# Side-chain swaps in a minibinder against a DUF1249 protein

The starting design is a 63-residue minibinder that lays its strands against a largely hydrophobic patch on its target, a DUF1249 domain-containing protein from Rhodanobacteraceae.

Target sequence: MLIHSDSTALPRQSRFGNLMGLYAHNYWSLTRILGPDHLPLGRHQSEGNVGMPVLLDVVERAPYTVEMKLSYAMIDPQSGQLDPSAHIRLYRDARLAEVVTCYFGSRLEHALGRDAPGPKVMRYRLQRNAFFAKWLDYLEHTGHNRFAWKSVPTDPSPPI

Starting design: MATIERLDDEDGNTFRITDEDGESFIVEDIMAIPLPDGYVLVFYFDEDGKPDSIKVKIENIKN

Backbone model:
């Protein structure tokens, strides 16, 4: 591992080590935002301070893993096609959170397929999880915390 | 004014960002966080791989 003297610019460090660091960072960010149990099975909504409600759907809970989806709770015609969303897998025994698939305003989530070179796949995993870290930082900064979540109906589109 | 344009490439993840000064650069990926006043906060990675962001009106995003 190469250590750069400027700690704010460590672009040549191990990509695998950087990825594991992002997974661990994102796990603890989610723990602060959702609480230590990471919410029960079902849909939950958090209002936050800024008026952009967030939806978290715990889709599956197994003994050591949790599958969840994070998105904004409303579809705004002004931003709907750009609204971020992510499918997250928590490995609670390892204390890691990985973005499995996502839509961050890019159509890339399946562009690489199974034939992509390993270095290109690793770069995209780093970028996706770094973006997710930024998104979680924003959510935490805007009032989404372990006390903010309420259970919501399985159908989040009630305005008929 | 700042703008973002999706480029029609094979991966579908390449964007041209033009900042407030009219300087343009290409990025491979973005993340867009909606803001309440018709703006979007867009994150990207600069040439050095460091995350950066730019605030853009939704009307100035070209898909």
């Amino acid at each position: 591992m190469l250590i750069h003297s400027d700690s704010t610019a460590l672009p040549r460090q191990s990509r695998f080590g950087n990825l594991m660091g992002l997974y661990a960072h994102n796990y603890w960010s989610l723990t602060r935002i959702l609480g230590p149990d990471h919410l029960p099975l079902g849909r939950h909504q958090s209002e936050g301070n800024v008026g952009m409600p967030v939806l978290l759907d715990v889709v599956e809970r197994a003994p050591y893993t949790v599958e969840m989806k994070l998105s904004y709770a409303m579809i705004d015609p002004q931003s709907g096609q750009l609204d971020p969303s992510a499918h997250i897998r928590l490995y609670r025994d390892a204390r890691l959170a990985e973005v499995v698939t996502c839509y961050f305003g890019s159509r890339l989530e399946h562009a690489l397929g199974r034939d992509a070179p390993g270095p290109k796949v690793m770069r995209y995993r780093l970028q996706r999880n770094a973006f997710f870290a930024k998104w979680l930082d924003y959510l935490e900064h805007t009032g989404h915390n372990r006390f903010a979540w309420k259970s919501v109906p399985t159908d989040p589109s009630p305005p008929i | 004014m700042a703008t973002i344009e999706r480029l029609d490439d094979e991966d579908g993840n390449t964007f041209r960002i033009t900042d407030e000064d009219g300087e343009s650069f290409i990025v491979e990926d973005i993340m867009a966080i909606p803001l309440p006043d018709g703006y979007v906060l867009v994150f990207y990675f600069d040439e050095d791989g460091k995350p950066d962001s730019i605030k853009v009106k939704i009307e100035n995003i070209k898909n």

The binder's fourth strand runs through the middle of the site, where M31 packs against target F104, F131 and W135, I33 against W135 and Y138, P34 against M52 and Y72, and L35 against Y138. Binder F43, F45 and P51 cover the target helix from Q127 to K134. From the binder's loops, D29 meets target F131, I58 meets Q78 and S79, and I61 meets L82. Binder R6 hydrogen-bonds to the backbone of target G105.

All structures and effects described here come from computation, with no experimental measurement.

## Round 1: I58->Q

With I58->Q, the design is predicted to bind much more weakly. The loop isoleucine rests against target Q78 and S79, whereas the glutamine variant cannot be placed reliably on the target. This suggests that the position needs nonpolar packing despite its polar neighbours. I58 stays.

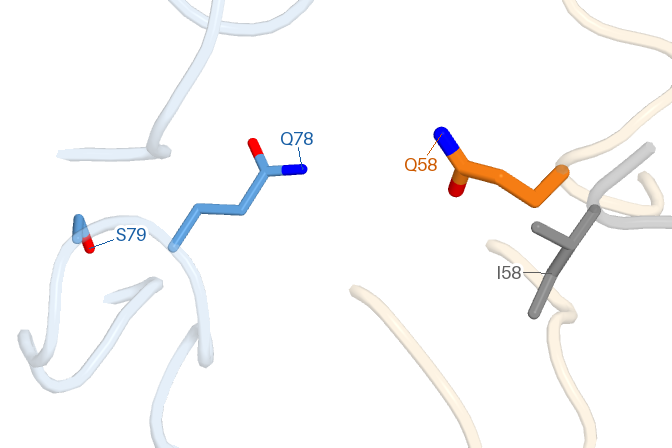
Binder I58->Q, with the old side chain in gray, the new one in orange, and target Q78 and S79 in blue. Dashes in these pictures mark polar contacts in a single prediction; the discussion ignores those that don't recur across predictions.

## Round 2: Y44->I

Y44->I, on the fifth strand, weakens predicted binding and is dropped. Both side chains only graze target F131, so the contacts do not explain the loss.

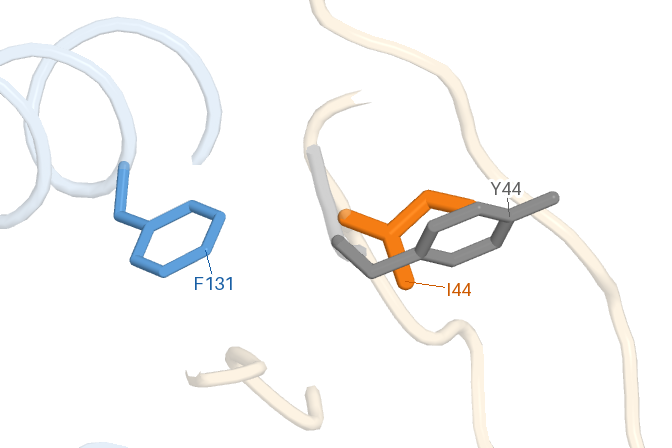
Binder Y44->I beside target F131.

## Round 3: D11->E

The D11->E variant is predicted to bind more weakly. The loop aspartate lies at the fringe of the site, just brushing target L108 and K120, yet glutamate leaves the binding geometry uncertain. The charge is the same, so the extra length may be at fault, though such faint contacts say little. D11 remains.

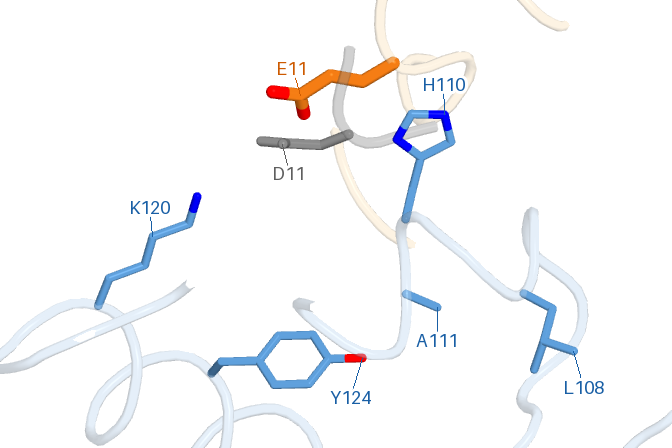
Binder D11->E near target L108, A111 and K120.

## Round 4: M31->I

Weaker binding is predicted for M31->I, which is not kept. Methionine reaches among the rings of target F104, F131 and W135, while isoleucine yields no dependable model of the complex. Isoleucine is also hydrophobic, but it branches next to the backbone and may fit this aromatic pocket poorly.

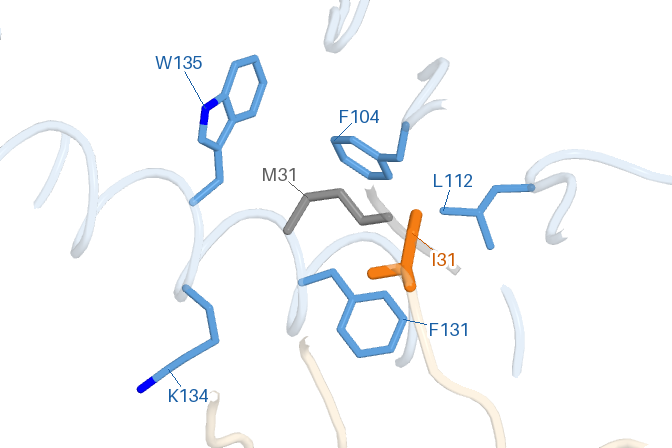
Binder M31->I among target F104, F131 and W135.

## Round 5: M31->L

M31->L is predicted to bind more tightly and becomes the working design. Leucine retains methionine's contacts with target F104, F131 and W135 and adds P84. The gain comes even though binder F45 loses target A130 and binder P51 loses target K134. Leucine and isoleucine are isomers, so their opposite outcomes point to shape: a branch farther from the backbone seems to fill the pocket better.

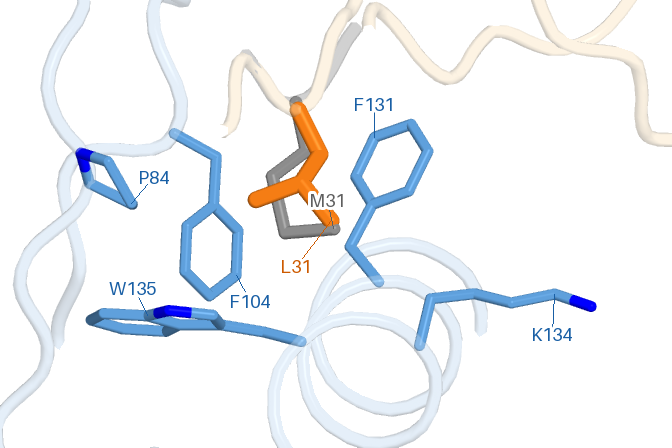
Binder M31->L with target P84, F104, F131 and W135.

## Round 6: F45->S

Predicted binding is essentially unchanged by F45->S. Phenylalanine lies against target Q127 and F131, and serine replaces that packing with a hydrogen bond to Q127. The two interactions may be worth about the same, or the position may contribute little. The working design keeps F45.

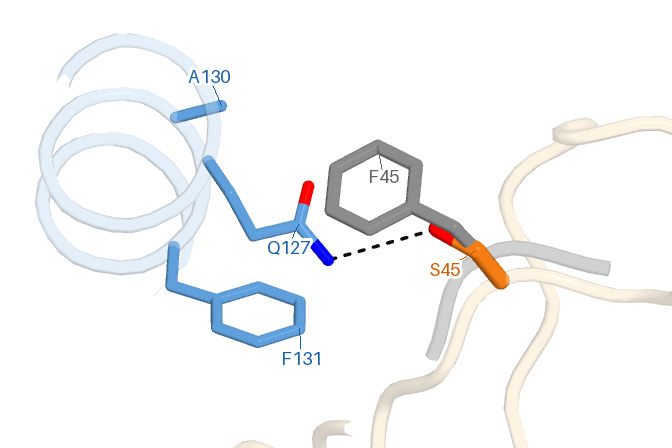
Binder F45->S next to target Q127, A130 and F131.

## Round 7: I30->N

After I30->N, the binder is predicted to bind far more weakly, so I30 stays. The isoleucine makes only glancing contact with target L82, F104, G105 and F131, but with asparagine no convincing bound arrangement emerges. A hydrophobic residue here may help shape the loop leading into the fourth strand.

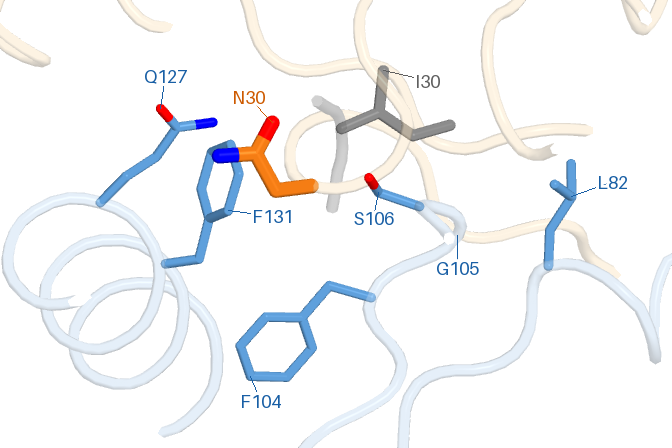
Binder I30->N, overlaid on the earlier design's pose, near target L82, F104, G105 and F131.

## Round 8: D29->L

D29->L brings a large drop in predicted binding and is discarded. In the working design, the aspartate hydrogen-bonds to target S106 and sits against S106 and F131. Leucine's side chain cannot make that bond, and the variant has no well-defined position on the target. This loop position probably needs a polar group.

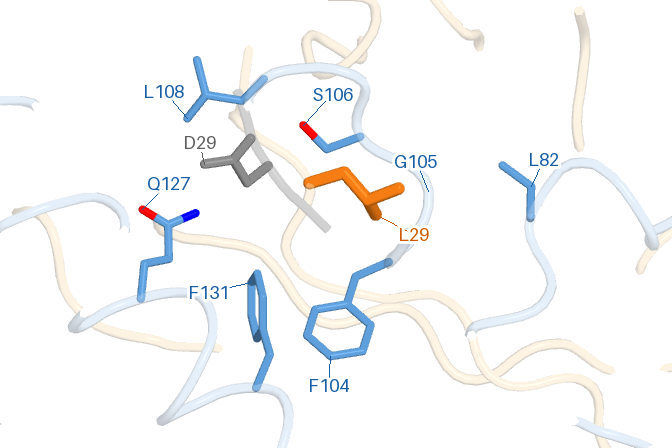
Binder D29->L, superimposed on the earlier design's pose, with target S106, L108, Q127 and F131.

## Round 9: I58->Y

The design carrying I58->Y is predicted to bind more weakly. Tyrosine preserves the contacts with target Q78 and S79 and also reaches L82, so lost contacts are not the explanation. Taken with the glutamine result, this suggests a preference for a compact aliphatic side chain, and I58 is retained.

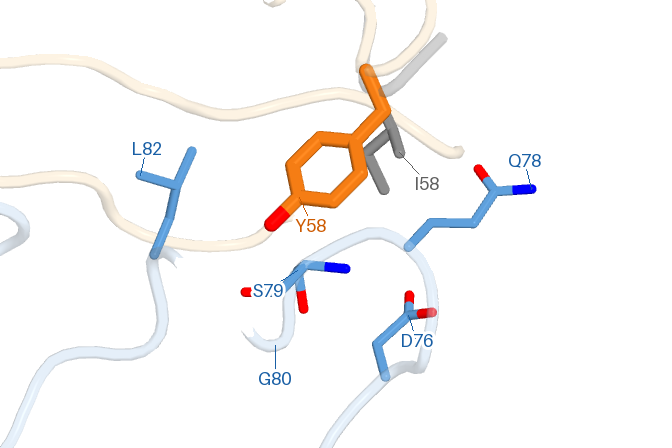
Binder I58->Y alongside target Q78, S79 and L82.

## Round 10: P36->A

Tighter binding is predicted for P36->A, which joins L31 in the working design. Alanine touches target G51 just as proline does, while elsewhere binder P51 regains its contact with target K134. Removing proline's backbone constraint may let the fourth strand and its neighbours settle more comfortably.

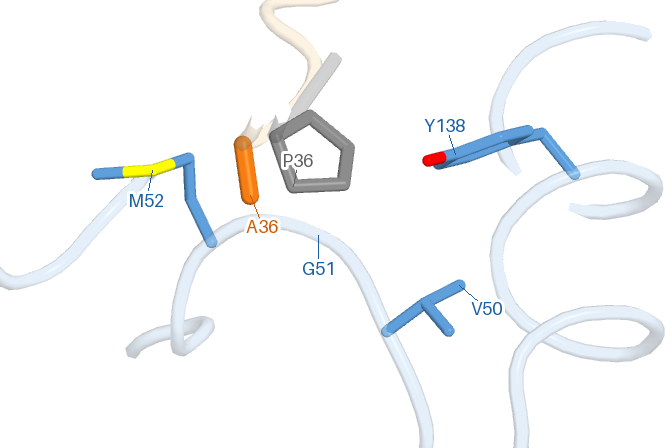
Binder P36->A near target G51, M52 and Y138.

## Round 11: L31->K

L31->K is predicted to bind much more weakly. Leucine nestles among target P84, F104, F131 and W135, and the lysine variant finds no reliable placement. The likely cost is burying a charge in a nonpolar pocket. L31 stays.

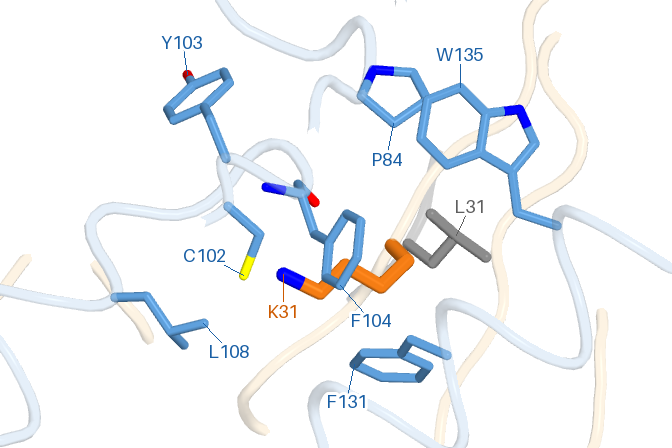
Binder L31->K, laid over the earlier design's pose, among target P84, F104, F131 and W135.

## Round 12: A32->L

Predicted binding falls sharply with A32->L, and the swap is left out. Either residue contacts target L82, but with leucine, binder A36 farther along the strand loses target G51. There may be room for only a small side chain here, with a larger one shifting the strand.

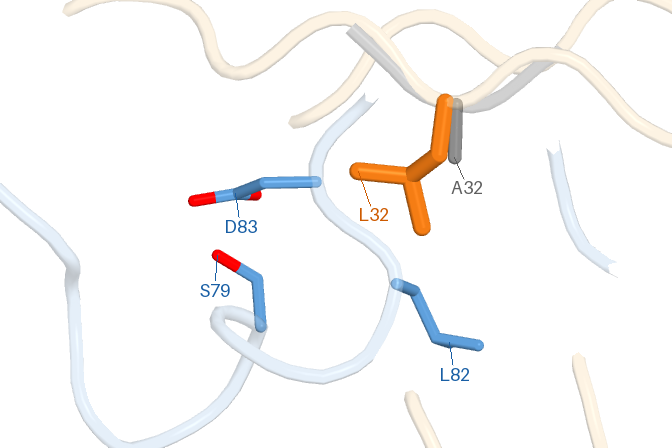
Binder A32->L beside target S79, L82 and D83.

## Round 13: F43->M and I61->A

Together, F43->M and I61->A give a design predicted to bind far more weakly. Phenylalanine spans target F131 and K134, while methionine reaches only K134. Alanine gives up the isoleucine's contact with target L82. The hydrogen bond from binder D29 to target S106 also disappears, as does the contact between binder A36 and target G51. Both swaps remove packing, so the loss cannot be assigned to either alone. Neither is kept.

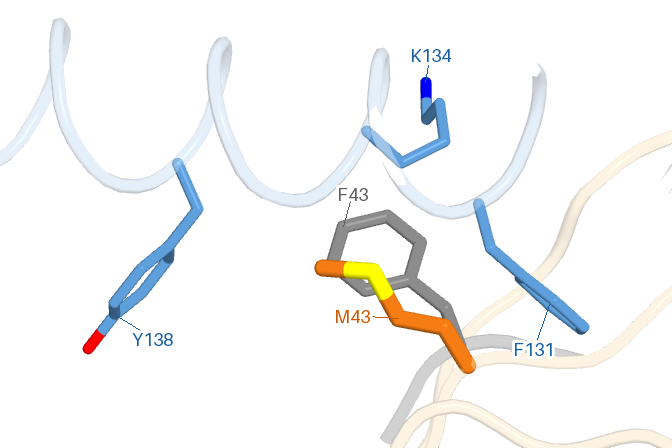
Binder F43->M with target F131, K134 and Y138.

## Round 14: P51->L

With P51->L, the binder is predicted to bind more tightly, and the swap enters the working design. On the sixth strand, proline touches only target K134, whereas leucine extends to F131 as well. Fuller hydrophobic cover of this helix appears to outweigh the loss of binder A36's contact with target G51.

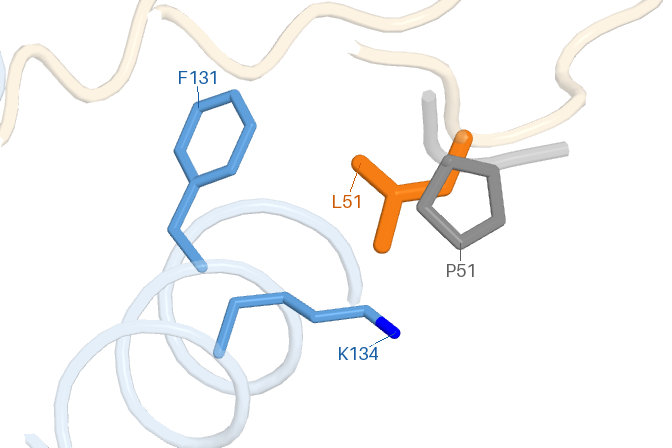
Binder P51->L next to target F131 and K134.

## Round 15: L31->V and I58->T

Much weaker binding is predicted for L31->V combined with I58->T, and both are dropped. Before the swaps, leucine contacts target P84, F104, F131 and W135, and isoleucine contacts target Q78 and S79. Afterwards the complex is too uncertain to assign contacts. Valine branches next to the backbone like the isoleucine of round 4, and threonine adds polarity like the glutamine of round 1, so either or both could be responsible.

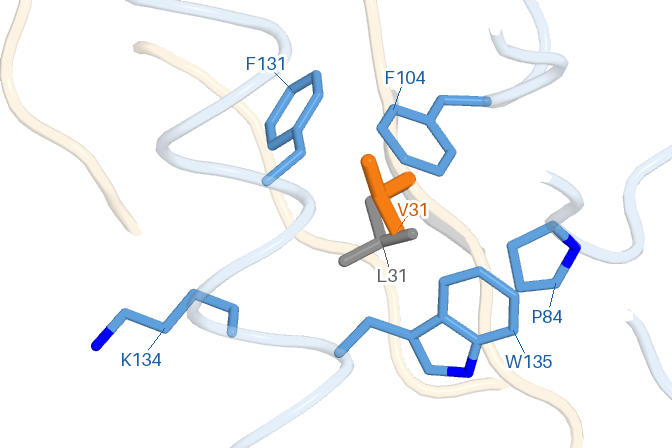
Binder L31->V, overlaid on the earlier design's pose, with target P84, F104, F131 and W135.

## Round 16: G49->D

G49->D is predicted to bind about as tightly as the working design. Glycine has no lasting contact with the target, and aspartate forms a salt bridge to target R123. The cost of stripping water from the charges, or of losing glycine's flexibility, may cancel the benefit. G49 remains.

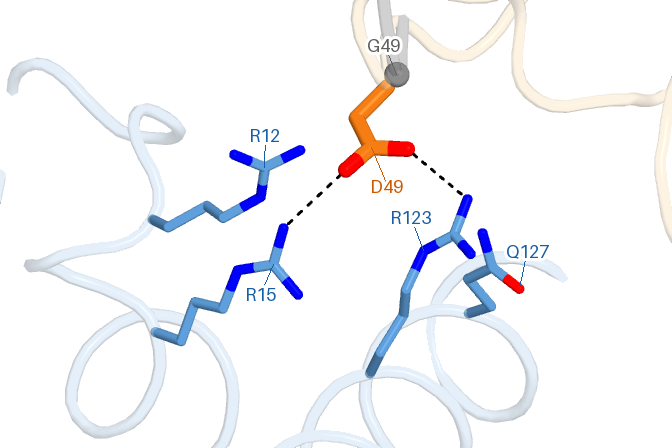
Binder G49->D near target R12, R15, R123 and Q127.

## Round 17: D11->N and D29->N

The pair D11->N and D29->N is predicted to bind more tightly, and both swaps are carried forward. Position 11 goes from skimming target R107 to packing against A111. Position 29 trades its hydrogen bond to target S106 for one to Q127 and rests against L108. Nearby, binder E28 gains a salt bridge to target R123 and a hydrogen bond to Y124. Shedding negative charge while staying polar may let these loops sit closer, but neither swap is tested alone.

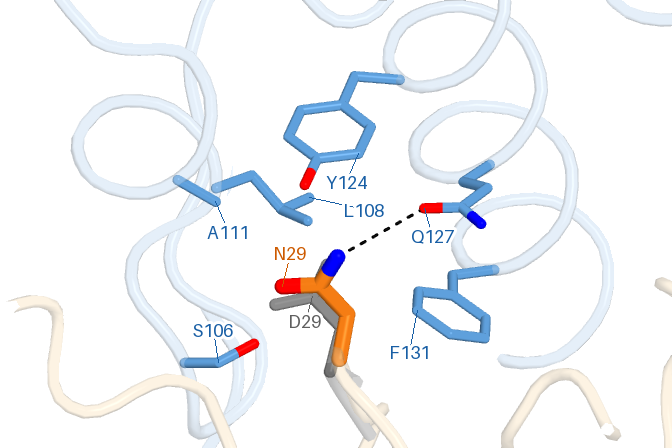
Binder D29->N among target S106, L108, Y124 and Q127.

## The design with D11->N, D29->N, M31->L, P36->A and P51->L

The working design after round 17 is the best overall. It is predicted to bind far more tightly than the starting design, and its interface is modelled with confidence.

Final design: MATIERLDDENGNTFRITDEDGESFIVENILAIPLADGYVLVFYFDEDGKLDSIKVKIENIKN

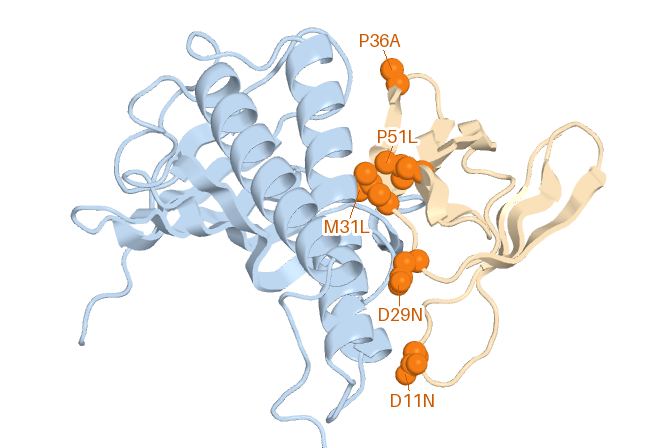
The whole final complex, with the target in pale blue, the binder in pale orange and the side chains that differ from the start as orange spheres.

## What this target wants from a binder

The predictions favor a hydrophobic strand laid across target F104, F131, W135 and Y138. Leucine is the best residue tried at binder position 31, with I33, P34 and L35 continuing the packing. Position 32 appears to need a small side chain, and in the final design its backbone hydrogen-bonds to that of target F104. Binder F43 and L51 cover target F131 and K134, while aliphatic I58 and I61 hold the edge formed by target Q78, S79 and L82.

In the binder's loops, the predictions favor keeping I30 and using asparagine at positions 11 and 29 together, with E28 facing target R123 and Y124. Serine at binder position 45 and aspartate at 49 are tolerated, but their new polar contacts bring no predicted gain.

The swaps to avoid, by these predictions, put a charge or a branch next to the backbone at binder position 31, bulk at 32, a nonpolar residue at 29, or a polar or aromatic one at 58. Trimming F43 and I61 together is also costly. Even binder residues with only faint target contact, such as I30 and Y44, should not be assumed free to change.